# Side-chain replacements in a minibinder against bacterial glutathione peroxidase

The target is a bacterial glutathione peroxidase.

Target sequence: MRSMFLLSAMAYLGTGLSAAASIHDFTVTSIQGKLAPLSEYQGKVVLVVNVASKCGFTPQYKGLEALYRKYQDQGFVVLGFPANNFKSQEPGTNEEIQAFCTRTYDVTFPMFSKISVVGEDKAPLYQYLTQTGGEIPWNFTKFLADRDGKVIARFGSKTTPDSPEVISAIEKALAH

Starting binder: MKTEAEVKKQYEKIYSKVVDEDTKEFIKESYNMYMESGNFNDEIYDLFFDYLDQLAKEDAARR

The predicted pose of the binder on its target:
Amino acid sequence: MRSMFLLSAMAYLGTGLSAAASIHDFTVTSIQGKLAPLSEYQGKVVLVVNVASKCGFTPQYKGLEALYRKYQDQGFVVLGFPANNFKSQEPGTNEEIQAFCTRTYDVTFPMFSKISVVGEDKAPLYQYLTQTGGEIPWNFTKFLADRDGKVIARFGSKTTPDSPEVISAIEKALAH
Amino acid sequence: MKTEAEVKKQYEKIYSKVVDEDTKEFIKESYNMYMESGNFNDEIYDLFFDYLDQLAKEDAARR
Repeated sequence: MRSMFLLSAMAYLGTGLSAAASIHDFTVTSIQGKLAPLSEYQGKVVLVVNVASKCGFTPQYKGLEALYRKYQDQGFVVLGFPANNFKSQEPGTNEEIQAFCTRTYDVTFPMFSKISVVGEDKAPLYQYLTQTGGEIPWNFTKFLADRDGKVIARFGSKTTPDSPEVISAIEKALAH
Repeated sequence: MKTEAEVKKQYEKIYSKVVDEDTKEFIKESYNMYMESGNFNDEIYDLFFDYLDQLAKEDAARR
């Protein structure tokens, strides 16, 4: 009894580390404060982006919104995750961040509550996303997940949303 | 650490190479946000100006 229980507990812990095979395994919090299971995006191609309001890359919001509008009817979505990890460039409240994105860049894609994306307090979603390529280096790092929630590409901060490699990856993922 | 004057000088050099008006406006907006950030350490400076340089090269290639 005791040995069987301990083995079950150890197997469970092991499977927990390797069982996260998809972004769909995670629940996050919307920028409005509501729980948002990412399993709601099953069947959609997803671009996950850490964002900030006070960064030289912040105008990429414009290209991200354009991507979303262009491909949303084909099952594409952008998920924006505010993060203050990089030189405190996202200091505002979730309410202030949402107002900024809407007013300045007309963002209509889903935005989420501010999280940590590097270091010891890194959110579980970003622990998963960075398993393979290591820690992200800066704001506006992009992860593309296919319709099954599997991460299929990673793009750095300087890769614009409208770049040929991003467009090609999205269109390829949408074709499946 | 770069000074604001050094940052502006590099920006003007890149900006002068760009022809497309939408690209010029985007680069100018990006530069203004970078200046407002105040984060001019060498690593971030290099990352940002590699980015602007890439945008300028893409502008030239579209012609």

All structures and binding effects here are computed rather than measured, so any of them may be mistaken.

## Round 1: N41→E

Binder N41, in the loop between helices 2 and 3, only grazes target K87. With glutamate in its place, the predicted effect is strongly positive, and this design becomes the current lead.

E41 forms a salt bridge with K87. Nearby, binder I44 also comes against that lysine, and binder N39 gains a hydrogen bond to target Q89. The extra reach and negative charge probably let the loop hold the lysine and settle its neighbours against the surface.

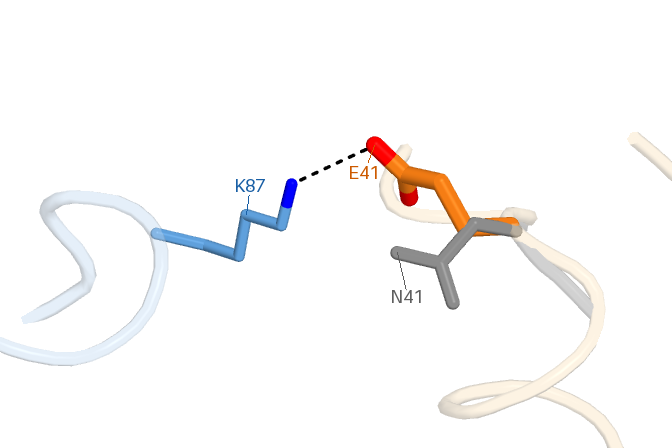
N41→E beside target K87, with the old side chain in gray, the new one in orange and the target in blue. These views use one predicted model apiece and draw its polar contacts as dashes; the text goes by what most predictions agree on, which may be fewer bonds.

## Round 2: Q54→E

On binder helix 3, Q54 hydrogen-bonds to the backbone of target K158. Replacing it with glutamate has a large negative predicted effect.

E54 finds no lasting partner, and binder L47 loses its contact with K158. A likely explanation is that the glutamine amide donates its hydrogen bond to a backbone carbonyl. A carboxylate has nearly the same shape but no hydrogen to offer.

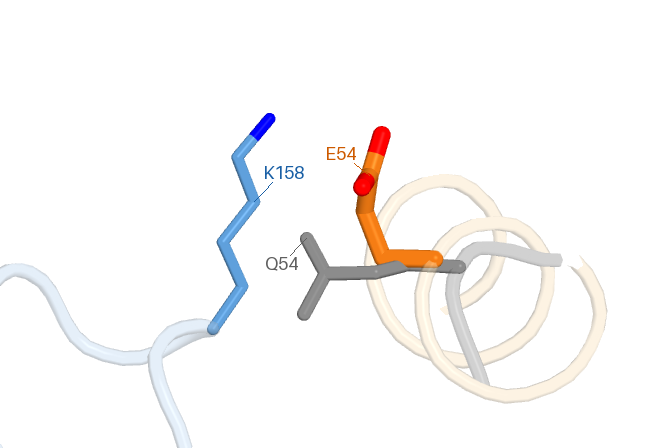
Q54→E, shown with target K158.

## Round 3: N39→D

Aspartate replaces the binder's loop residue N39, which rests against target K87 and hydrogen-bonds to Q89. The predicted effect is negative, so the current lead stands.

D39 keeps the bond to Q89 but now leans on target W138 instead of K87, while binder E29 loses its packing against target Y105. The added charge makes no salt bridge, so it may be paying to shed water with little return in this setting.

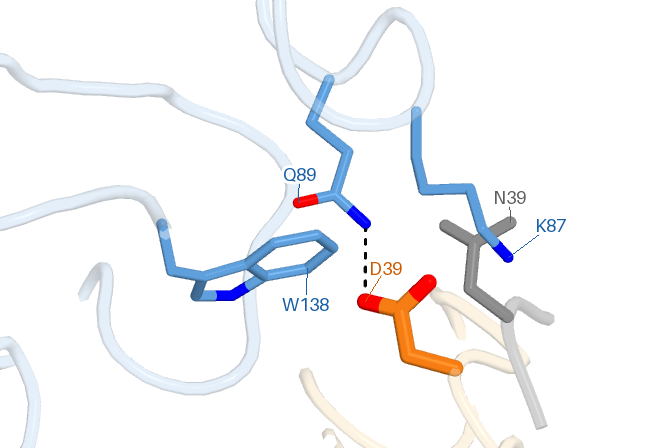
N39→D among target K87, Q89 and W138.

## Round 4: L47→F

L47, on binder helix 3, lies against target F57, W138 and K158. For phenylalanine at this position, the predicted effect is strongly negative.

The ring retains all three partners and adds target S157, yet the hydrogen bond from binder N39 to target Q89 disappears. Accommodating the larger side chain may shift the binder enough to disturb its loop. Touching more of the target does not necessarily mean fitting it better.

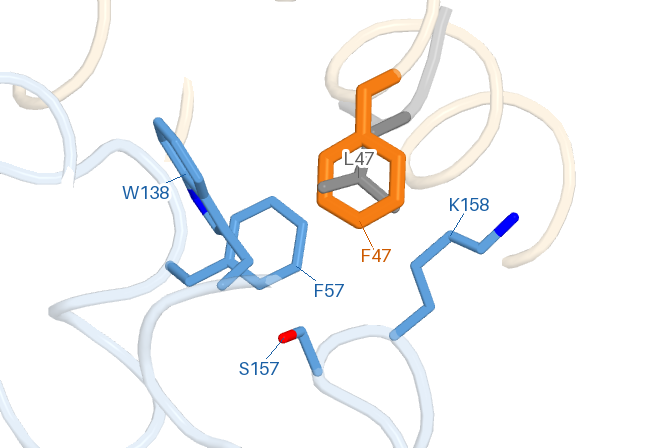
L47→F with target F57, W138, S157 and K158.

## Round 5: Y51→F

This replacement removes the hydroxyl from binder Y51, a helix 3 residue that contacts target F57, K158 and T160 and hydrogen-bonds to Q60. The predicted effect is negative by a wide margin.

F51 keeps the ring contacts but cannot bond to Q60. Although binder F48 gains a contact with F57, both L47 and Q54 let go of target K158. The hydroxyl therefore seems to help position this whole stretch of helix.

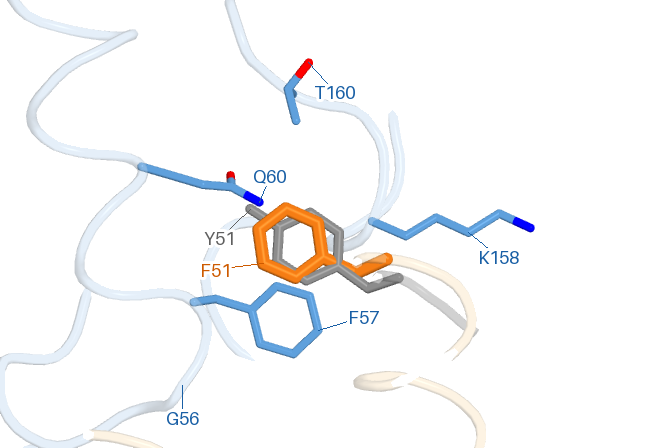
Y51→F with target F57, Q60, K158 and T160.

## Round 6: N39→D and I44→H

Two binder residues change together: N39, which touches target K87 and hydrogen-bonds to Q89, and I44 on helix 3, which meets target K87 and W138. The predicted effect is positive, and both replacements join E41 in the current lead.

D39 lies against K87 without the Q89 bond, and H44 has the same partners as the isoleucine. A flat, polar imidazole may suit a site shared by a lysine and a tryptophan. Since D39 alone was unfavourable in round 3, its value may depend on residue 44, but this round cannot divide the credit.

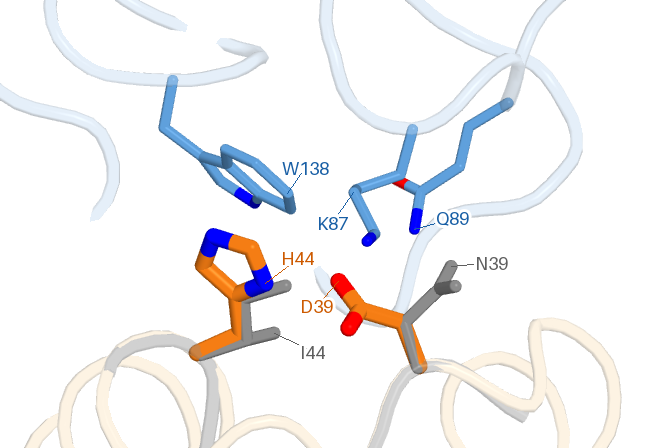
N39→D and I44→H near target K87, Q89 and W138.

## Round 7: H44→A

The binder's new H44, in contact with target K87 and W138, is cut back to alanine. Here the predicted effect is large and negative.

A44 makes no consistent contact with the target. A methyl group is presumably too short to span a gap that both isoleucine and histidine can cross.

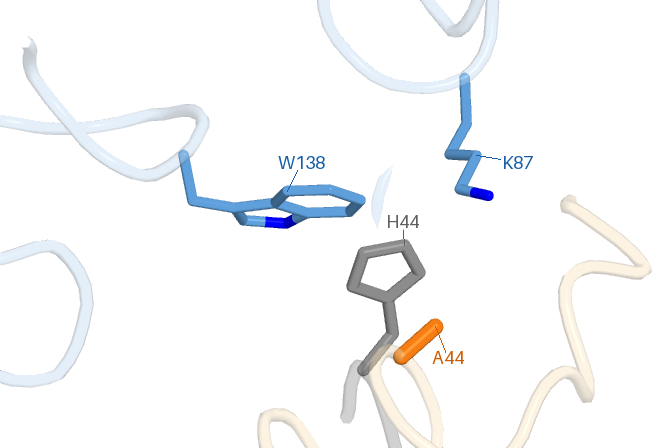
H44→A beside target K87 and W138.

## Round 8: L47→F

Phenylalanine again replaces binder L47, which still touches target F57, W138 and K158, now in a design carrying D39 and H44. The predicted effect is roughly neutral, and the current lead keeps its leucine.

As before, F47 adds target S157 to those contacts. This time there is no hydrogen bond from binder residue 39 to target Q89 to lose, which may be why the penalty vanishes. In neither background does the larger ring bring an advantage.

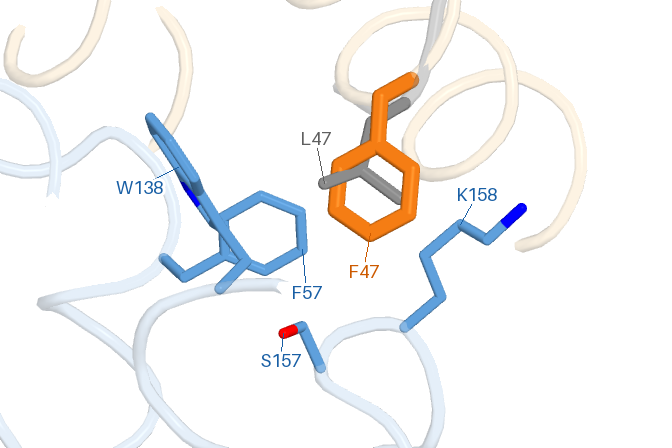
L47→F alongside target F57, W138, S157 and K158.

## Round 9: S37→L

S37, on binder helix 2, makes only glancing contact with target K54 and Q89. Leucine in this spot gives a strongly negative predicted effect.

The variant cannot be placed reliably on the target, so there are no new contacts to interpret. A branched, oily side chain may fit poorly at this polar edge, though that remains a guess.

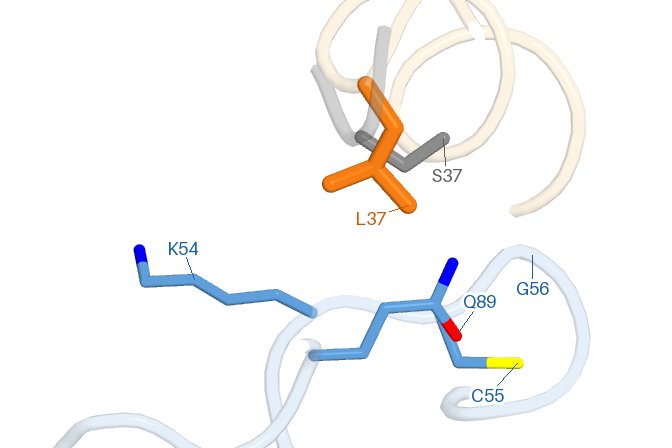
S37→L with target K54, C55, G56 and Q89.

## Round 10: E29→Q

In the current lead, E29 on binder helix 2 lies against target P59 and Y105, hydrogen-bonds to that tyrosine and forms a salt bridge with K62. When it becomes glutamine, the predicted effect is sharply negative.

Q29 retains only a faint contact with P59, and a new contact between binder M33 and target K54 does not compensate. Because the two side chains are so close in size, the charge is probably what holds this group of interactions together.

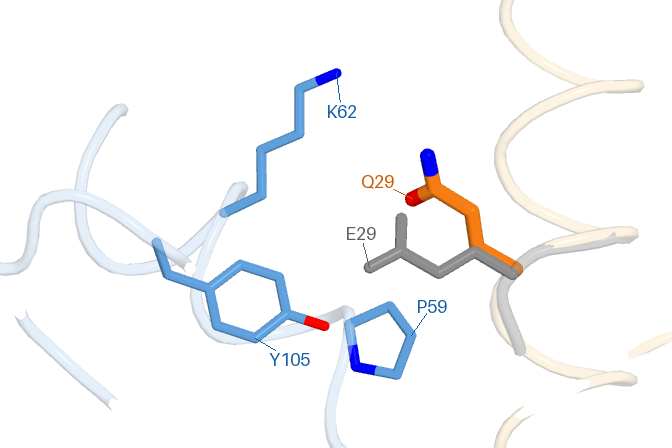
E29→Q with target P59, K62 and Y105.

## Round 11: D39→E and H44→D

Binder D39, which touches target K87, is lengthened to glutamate, while H44, which touches K87 and W138, becomes aspartate. Together they have a negative predicted effect, and neither is kept.

E39 stays against K87, and D44 forms a salt bridge with it but no longer contacts W138. With binder E41 already pairing with that lysine, another acid may be worth less than the tryptophan contact. The longer residue 39 could also share the blame.

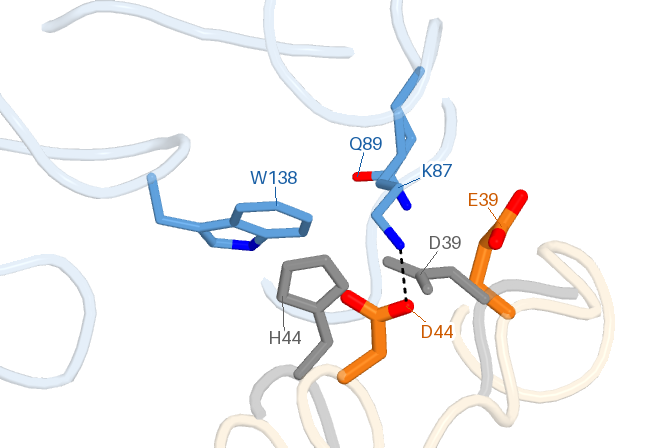
D39→E and H44→D around target K87, Q89 and W138.

## Round 12: D39→N

Binder D39, resting on target K87, returns to the original asparagine while H44 stays. The predicted effect proves strongly negative.

N39 still touches K87, so the contacts do not explain the difference, although a looser electrostatic attraction to the lysine might. Read with round 3, this shows that the preference depends on context: the predictions favor aspartate alongside H44 and asparagine alongside I44.

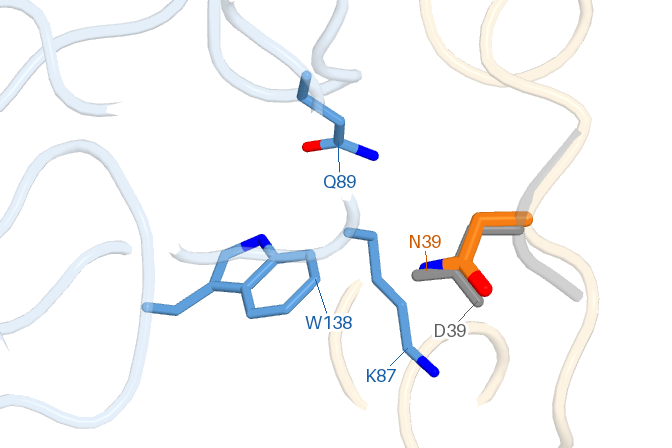
D39→N with target K87, Q89 and W138.

## Round 13: F26→Q

F26, on binder helix 2, sits against target P59. The predicted effect of exchanging it for glutamine is negative.

Q26 merely brushes target P59 and Q60, and the contacts of helix 3 change too. Binder Y51 trades its hydrogen bond to Q60 for simple contact, and L47 and Q54 lose target K158, while binder F48 and L55 pick up target F57 and T160, respectively. An aromatic face suits a proline ring, and this pairing may help set how both helices lie.

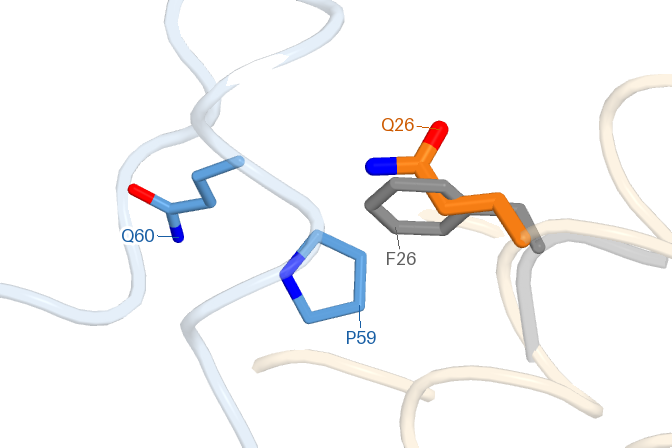
F26→Q beside target P59 and Q60.

## Round 14: S37→K

Lysine now replaces binder S37, the serine at the fringe of target K54 and Q89. The predicted effect comes out negative, and serine stays.

K37 makes fuller contact with both residues and hydrogen-bonds to the backbone of target S88, so the contacts alone do not account for the result. Ordering a long side chain, with its positive charge near K54, may cost more than it gains. Given that leucine also fared poorly, this position may simply prefer something small.

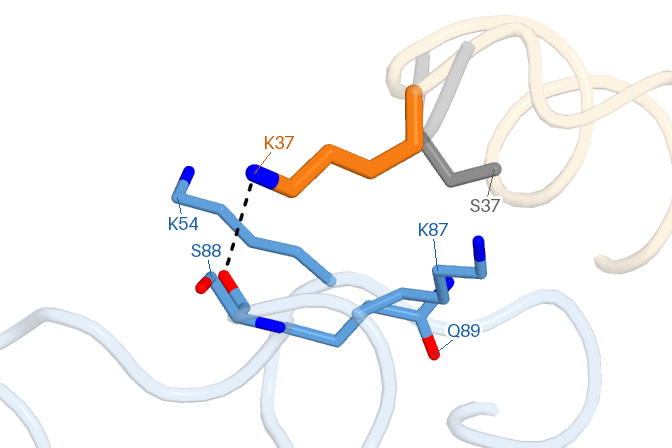
S37→K among target K54, K87, S88 and Q89.

## Round 15: E41→R

This replacement reverses the charge of binder E41, the salt-bridge partner of target K87. Its predicted effect is heavily negative.

The binder adopts a different pose, in which R41 touches target T104 and Y105, hydrogen-bonds to the T104 backbone and sits near the like charge of K62. Losing the attraction to K87 probably unseats the loop, which supports the idea that E41 helps determine where the binder docks.

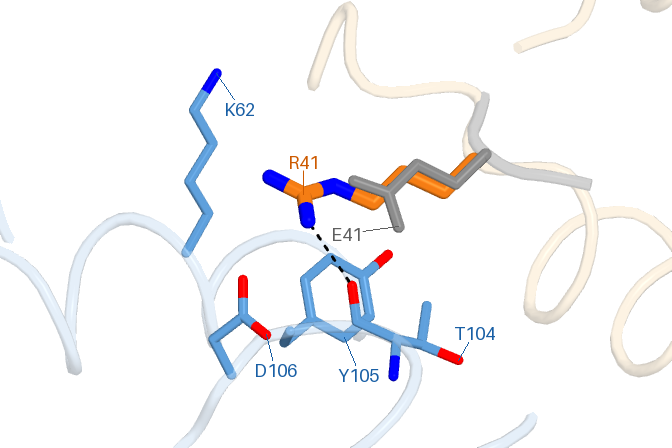
E41→R, with the old binder laid onto the new pose, near target K62, T104, Y105 and D106.

## Round 16: S30→N

S30, on binder helix 2, lies just within reach of target G56 and P59. With asparagine there, the predicted effect is negative.

N30 presses against P59, and binder M33 gains target K54. On helix 3, however, Y51 now touches target Q60 without hydrogen-bonding to it, and Q54 loses its bond to the target K158 backbone. The added bulk may nudge the binder out of the alignment that those bonds require.

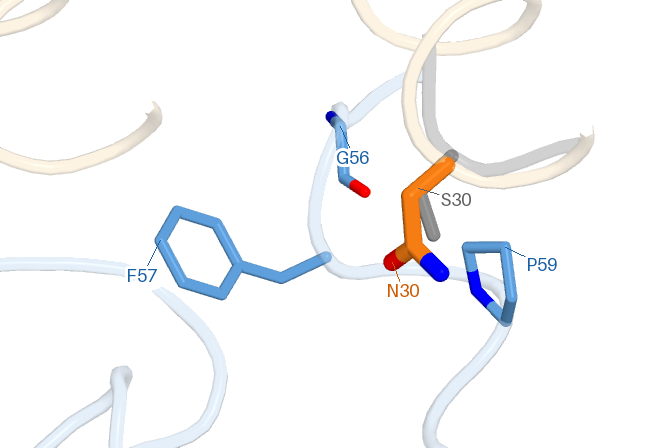
S30→N next to target G56, F57 and P59.

## Round 17: M33→F

Binder M33, also on helix 2, lies over target T58 and P59. Phenylalanine here has a positive predicted effect and is carried into the current lead.

F33 keeps both contacts and extends to target F100 and Y105, with no losses elsewhere. The rigid ring appears to fill an aromatic patch that methionine left unused, without disturbing the rest of the interface.

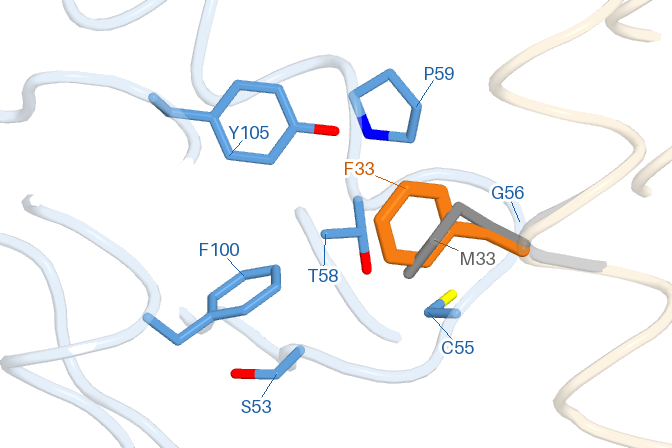
M33→F with target T58, P59, F100 and Y105.

## Round 18: E29→Q and S30→I

Two neighbours on binder helix 2 are replaced. E29 contacts target P59, hydrogen-bonds to Y105 and pairs with K62, while S30 skims target G56 and P59. The combined predicted effect is strongly negative, leaving the current lead unchanged.

No dependable bound arrangement emerges. Glutamine at 29 was already costly in round 10, and isoleucine may add crowding near P59, but their shares cannot be separated here.

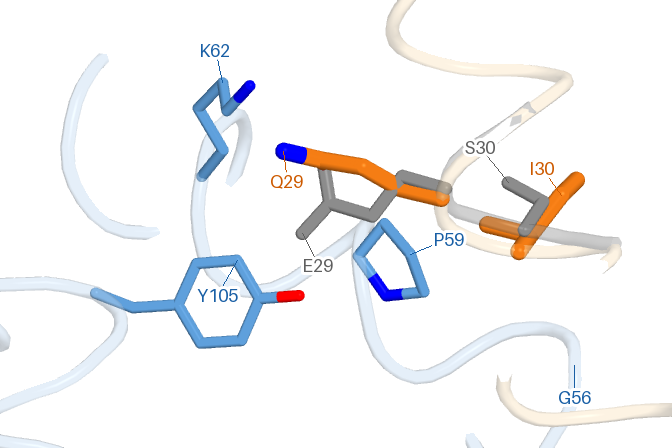
E29→Q and S30→I, with the variant laid onto the earlier design's pose, beside target G56, P59, K62 and Y105.

## What this target wants from a binder

The best design overall comes from round 17 and carries M33→F, N39→D, N41→E and I44→H. Relative to the start, the predicted effect is strongly positive, and the interface is modelled with confidence.

Final binder: MKTEAEVKKQYEKIYSKVVDEDTKEFIKESYNFYMESGDFEDEHYDLFFDYLDQLAKEDAARR

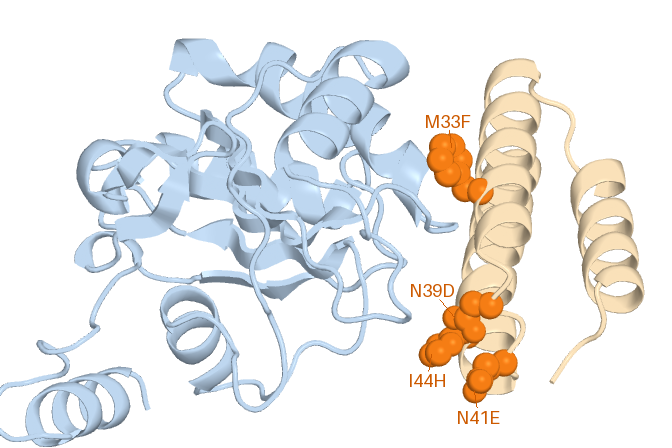
The final complex, with the target in pale blue, the binder in pale orange and the side chains that differ from the start as orange spheres.

On binder helix 2, the predictions favor aromatic rings around target P59: F26 against the proline, and F33 reaching on to F100 and Y105. Between them, position 29 calls for an acid that can engage target K62 and Y105. Binder positions 30 and 37 do best as serine, with every variant that enlarges them faring worse.

Around target K87, the preference is for an acidic binder loop, with E41 making the salt bridge and D39 helping when H44 is present. Position 44 appears to need enough bulk to reach target W138 as well as the lysine.

Further along helix 3, leucine at 47 is sufficient for target F57 and W138, and F48, which is never varied, covers target G56. Binder Y51 and Q54 supply hydrogen bonds to target Q60 and the K158 backbone, respectively, and close look-alikes do not stand in for them.

The predictions argue against neutralizing E29, making position 41 positive, shrinking position 44, or gaining a local contact at the expense of the helix 3 hydrogen bonds. They favor added bulk where it reaches unused aromatic surface and leaves the existing interactions intact.